The target is a bacterial transcriptional regulator of the BolA family. The site is a stretch of beta strands, bordered by helix residues and the loop at the end of the chain, and the binder is a 112-residue nanobody.

Target sequence: MRVQLNMNSTQRIAIIKQRLQEHFSPESLEVIDDSEKHRGHPGSLTGAGHYTVLIAAECFANKSRIVVHREIYGILNDLIPQEIHALQIKVLSAIS

Starting nanobody: EVQLVESGGGLVQAGGSLRLSCVASGITNLEGSMAWYRQPPGNERDWVATIAGKKLYGADSVKGRFTVSRDNAKNTLYLQMNSLEPEDTATYYCWDSTNSIWGQGTLVTVSS

Co-folded model of the target and the binder:
């Protein structure tokens, strides 16, 4: 039995974006492959990546950052750790 | 083929101002989210500011000093940096969320 365990980084970014778009309809969504910063980590050796999500959405207005982080991790849970080795989340605040 | 080319970096004295440009080629409309990042020497890359539609977002460290703007006719993203401090010394990168691509970077050095 042959199992394909890992996607490439482009595929991972696309899936992360798609899920977060579907769930939050964000005003701003950036997904960045930060794997270069973490070269030499076990995830880098297996092709699993380090990603930063920058997101702004109206539905976050009445939620703490802890709640927002939990929701995002929940949406991406099945990708961790096989496809997403590390995930950083930045909830963006508007400037005037 | 999509490419981002930053320019406008250089040496500037503390308290000075500088405007960076990021010219996008191969992108028809800059409707998506675009951002500026910076990497100080020997440190990790940090988020600076984002423009998405008409909304602007910025890191606390640059709030009130840096402004992002976009000229869609020129396919150009700008970063206006005012009241520069030595801590702003870094290589500045443009990021396009739609295509998940980085520019090559432009170096800003702020001397005291």

Residues are numbered sequentially along each chain, not by an antibody scheme. The target's strands present acidic E27 and E30 alongside hydrophobic I32 and L54, while I13 and K17 sit on a helix and L92 to I95 lie in the terminal loop.

Each mutant is built on the best design so far, the current lead, and compared with it. Every structure, gain and loss described here is a computational estimate, not a measurement.

## Y57R in CDR2

The binder's Y57 hydrogen-bonds to the target's E27 and rests against its S28, A56, L92, S93 and A94. What's the likely effect of Y57R?

A large predicted loss in binding. The mutant has no reliable modelled pose, so its contacts are unknown. Arginine could in principle pair with E27, but a flexible, charged chain is probably a poor substitute for a broad ring on this surface.

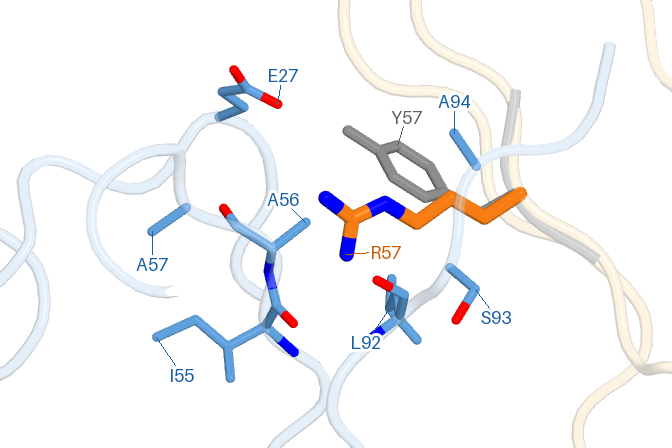
Y57R laid onto the earlier pose near target E27, A56 and L92, with the old side chain gray, the new one orange and target residues blue. Throughout, dashed lines are the polar contacts of just the one model drawn; only those that persist from model to model count as bonds in the text.

## G58S/S100G in CDR2 and CDR3

The binder's G58 only grazes target S93 and I95, and its S100 lightly brushes target I13, K17 and V31. Does G58S/S100G favour binding or disfavour it?

The prediction disfavours it. Removing one glycine and adding another may change the backbone shapes these loops prefer, but the light contacts don't reveal which swap matters.

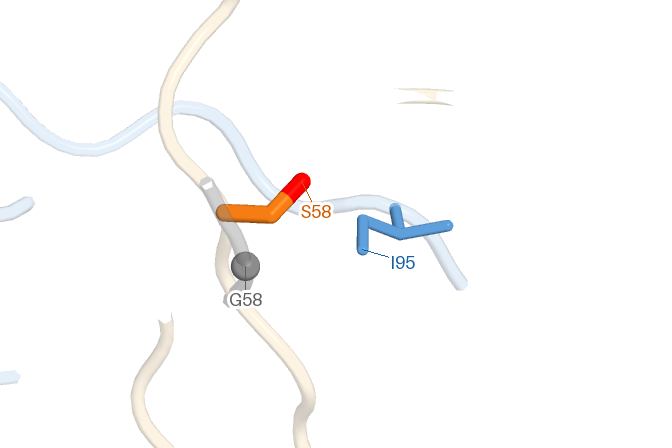
The G58S swap beside target I95.

## T50A/T98S in CDR2 and CDR3

On the binder, T50 hydrogen-bonds to target E30, while T98 just reaches target K17. Would you expect T50A/T98S to destabilise the complex?

Yes, the complex is predicted to be less stable. Alanine has no hydroxyl to offer E30, which is a plausible cause, though T98S could contribute too.

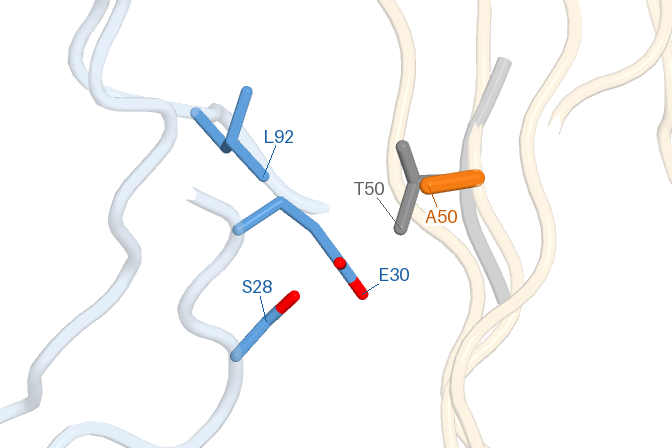
The T50A swap with target S28, E30 and L92.

## S33T/L56K in CDR1 and CDR2

The binder's S33 also hydrogen-bonds to target E30. Its L56 lies against target I95, and their backbones share a hydrogen bond. Could S33T/L56K weaken the interaction?

Yes, it is expected to weaken it. Threonine's extra methyl may crowd the target strand, or lysine may suit I95 less well than leucine does. The two effects can't be separated here.

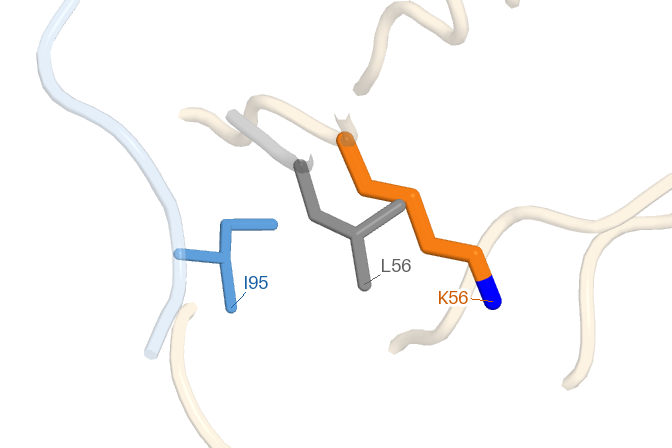
The L56K swap next to target I95.

## Y57L in CDR2

The binder's Y57 spans target E27, S28, A56 and the terminal loop. Is Y57L, which puts a hydrophobic side chain there, likely to harm binding?

Yes, the computed effect is harmful. Leucine can't hydrogen-bond to E27 through its side chain, and it probably covers less of the surface than the ring does.

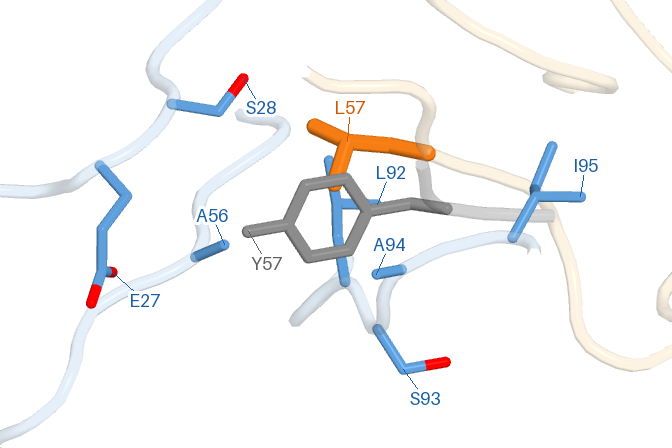
Y57L among target E27, S28, A56 and L92 to I95.

## A52P in CDR2

The small binder residue A52 sits against target S28. What is A52P likely to do?

Binding is predicted to drop. Proline is bulkier, restricts the backbone and lacks an amide hydrogen, so it may distort CDR2 where the loop meets the strand.

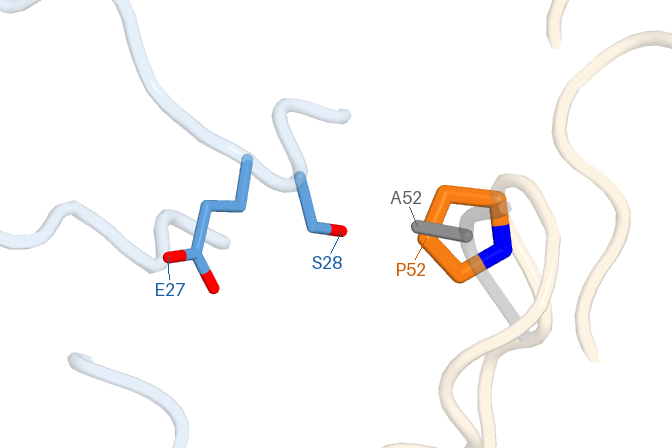
A52P beside target E27 and S28.

## K55S/S100K in CDR2 and CDR3

The binder's K55 leans on target E27 and forms a salt bridge with it, while its S100 skims target I13, K17 and V31. Does K55S/S100K help binding or hinder it?

It hinders it, according to the prediction. One swap removes a favourable charge pair and the other puts a positive charge near K17. Either could account for the loss.

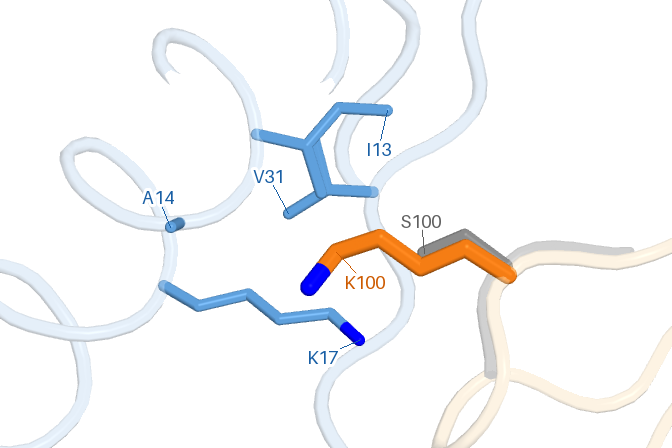
S100K laid onto the earlier pose, with target I13, A14, K17 and V31.

## Y57I in CDR2

Y57I puts a beta-branched side chain in place of the binder ring that bonds to target E27 and lies along the terminal loop. Would you expect it to destabilise the complex?

Yes, and the predicted loss is large. With arginine, leucine and isoleucine all falling short, this spot seems to prefer tyrosine's combination of a flat ring and a hydroxyl. The starting nanobody is still the current lead.

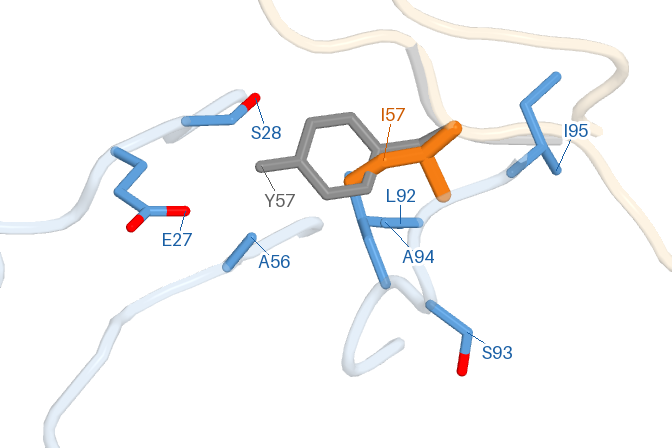
Y57I laid onto the earlier pose, with target E27, S28, A56 and L92 to I95.

## L56R in CDR2

The binder's L56 meets target I95 through both side-chain packing and a backbone hydrogen bond. Could L56R weaken the interaction?

Unlikely: it is predicted to strengthen it, and this mutant becomes the current lead. R56 keeps the backbone bond but no longer packs against I95, so the contacts don't explain the gain. They do suggest that leucine's packing is dispensable.

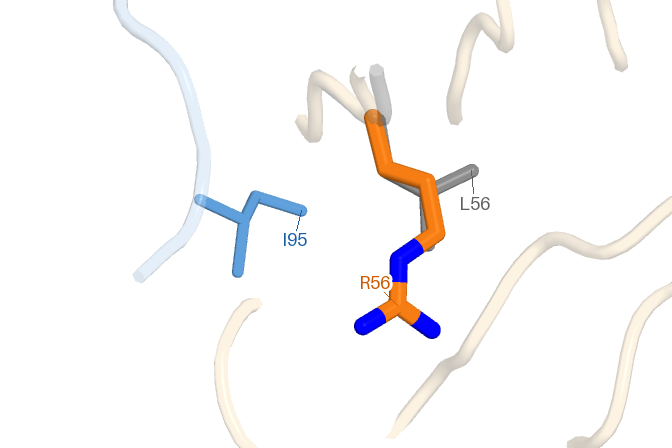
L56R alongside target I95.

## R56N in CDR2

The binder's new R56 holds target I95 backbone to backbone, a bond that asparagine could also make. Is R56N likely to be harmful?

Yes, modelled binding is weaker, so R56 stays. The side chain seems to matter even though the visible contact uses the backbone, perhaps because it influences the local shape of the chain.

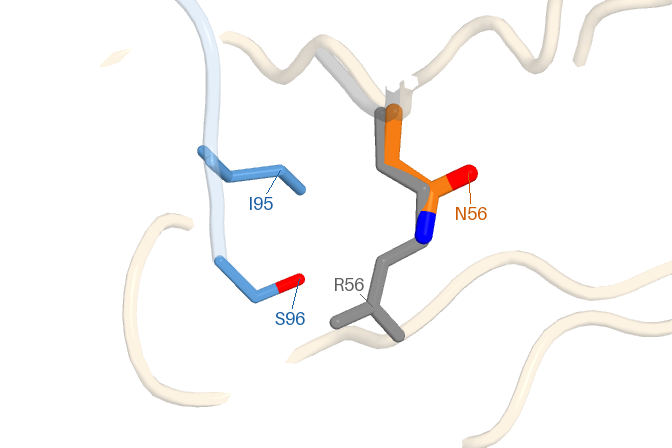
R56N near target I95 and S96.

## W95F/S97W in CDR3

The binder's W95 presses against target E30 and I32. Its S97 hydrogen-bonds to the backbone of target L29 and uses its own backbone to bond with target K17. What's the likely effect of W95F/S97W?

A large loss in predicted binding. Phenylalanine may cover I32 less fully, and tryptophan may not fit where a small serine meets the strand. Neither swap is tested alone, so the cause remains open.

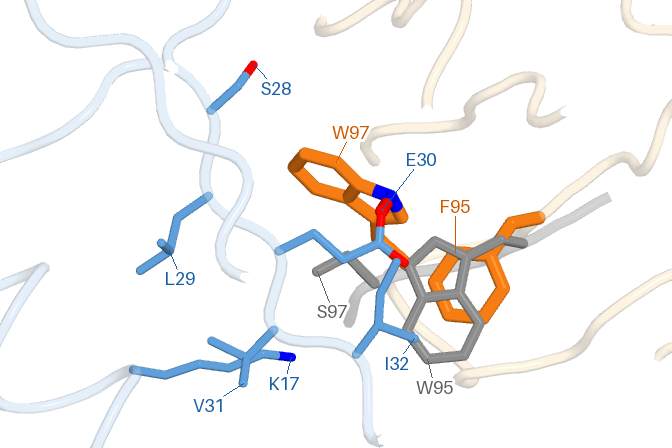
W95F and S97W with target K17 and the strand from S28 to I32.

## S33A in CDR1

In the current lead's model, the binder's S33 hydrogen-bonds to target S28 rather than E30. Does S33A, which removes the hydroxyl, favour binding or disfavour it?

The prediction strongly favours it, and S33A joins L56R in the current lead. A33 makes only light contact with target S28, L29 and E30, which hardly explains so large a gain. One possibility is that the serine's hydrogen bond doesn't repay the cost of stripping water from its hydroxyl.

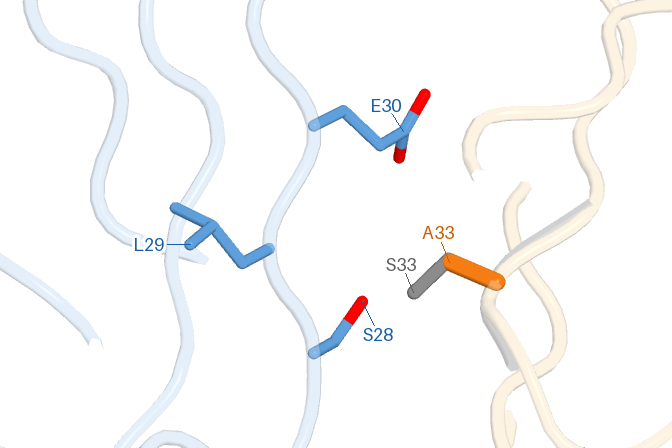
S33A facing target S28, L29 and E30.

## S97E in CDR3

The binder's S97 keeps its bonds to target K17 and the L29 backbone, and now also rests against target E30. Would you expect S97E to destabilise the complex?

Yes, the computed destabilisation is large. A negative charge might seem a good match for K17, but glutamate may be too long for this space, or may carry its charge too close to E30.

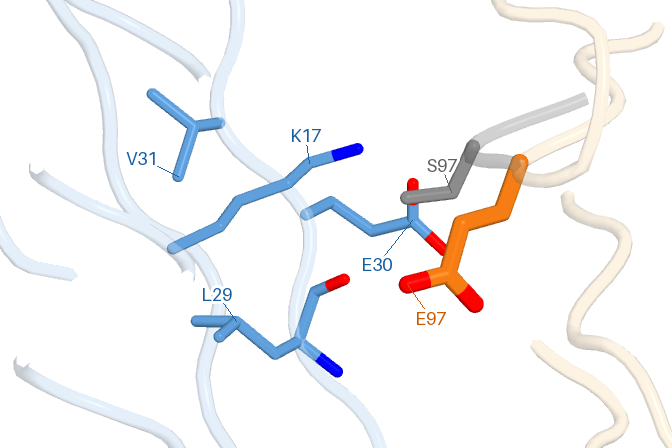
S97E with target K17, L29, E30 and V31.

## S97D/S100Q in CDR3

The binder's S97 touches target K17, L29 and E30, while its S100 is only just in reach of target I13 and K17. Could S97D/S100Q weaken the interaction?

Unlikely: binding is expected to strengthen, and both swaps enter the current lead. D97 keeps the backbone bond to K17 and the packing against E30. It adds a salt bridge with K17 and bonds to the backbone of target V31 in place of L29. Q100 settles against I13 and also bonds to the V31 backbone.

Aspartate, being shorter than glutamate, may place its charge better. Both new residues gain contacts, however, so the credit belongs to the pair.

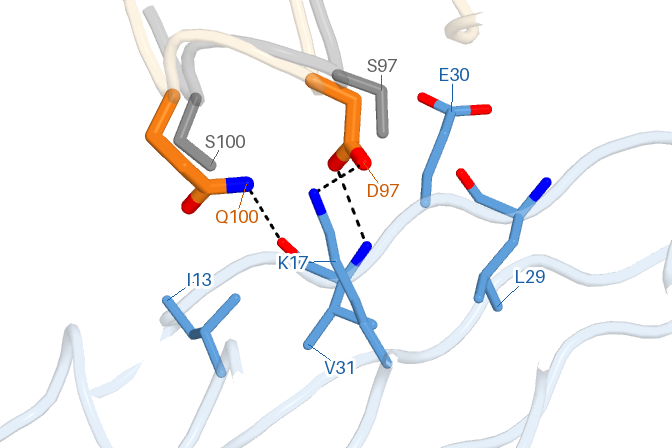
S97D and S100Q with target I13, K17, E30 and V31.

## T50Y/Q100W in CDR2 and CDR3

The binder's T50 touches and hydrogen-bonds to target E30, and its Q100 links target I13 and V31. Is T50Y/Q100W likely to harm binding?

Yes, the predicted harm is severe. Tyrosine may be too large for threonine's place beside E30, and tryptophan is unlikely to reproduce glutamine's bond to V31. Either or both could be responsible.

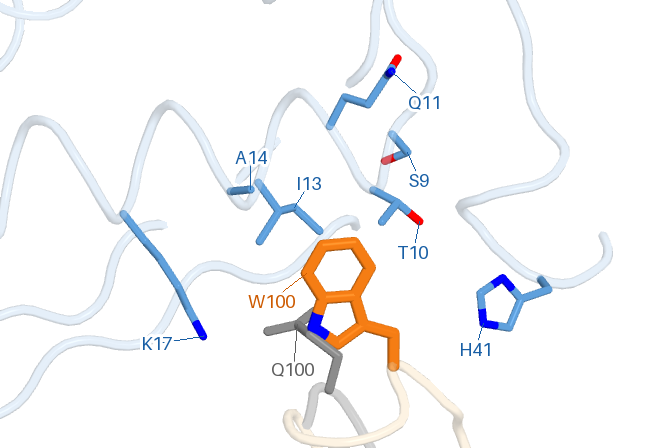
The Q100W swap near target T10, I13, A14 and K17.

## A35R in CDR1

The binder's A35 makes only glancing contact with target E30. What effect should we expect from A35R, which brings in an opposite charge?

A large predicted loss in binding. E30 already has several binder residues around it, so there is probably no room for arginine, however attractive the charge pairing.

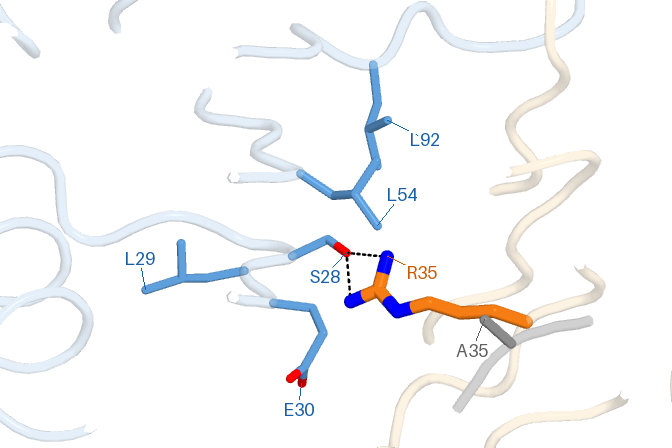
A35R with target S28, E30, L54 and L92.

## The final design

The best design is L56R/S33A/S97D/S100Q. It is predicted to bind far better than the starting nanobody, and its interface is modelled with confidence.

Final sequence: EVQLVESGGGLVQAGGSLRLSCVASGITNLEGAMAWYRQPPGNERDWVATIAGKKRYGADSVKGRFTVSRDNAKNTLYLQMNSLEPEDTATYYCWDDTNQIWGQGTLVTVSS

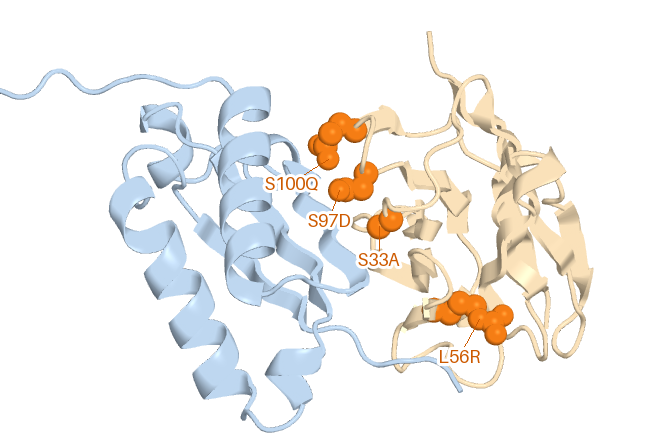
The final complex, with the target pale blue, the binder pale orange and the side chains that differ from the start as orange spheres.

## What this target wants from a binder

Around target E30, the predictions favour a close fit of uncharged side chains: hydrogen bonds from the binder's Y37 and T50, with small alanines at 33 and 35. Binder aromatics cover the neighbouring hydrophobic surface, with Y37, W95 and W102 on target I32, and W47 on target L54, K90 and L92. The framework aromatics are never swapped, so their role rests on the modelled structure alone.

Along the target's terminal loop, the predictions favour tyrosine at binder position 57. It is flanked by R56 and G58, whose backbones pair with those of target I95 and S93. On the helix side, they favour the binder's D97 and Q100 together, a short acid for target K17 and an amide that reaches target I13 and the V31 backbone.

They disfavour replacing the binder's Y57 with an aliphatic residue or arginine, and placing proline at 52, asparagine at 56, glutamate at 97 or arginine at 35. Large aromatics at 50, 97 and 100 also fare poorly, though each appears only in a paired swap. On this target, a complementary charge seems to help only when the side chain carrying it fits the space.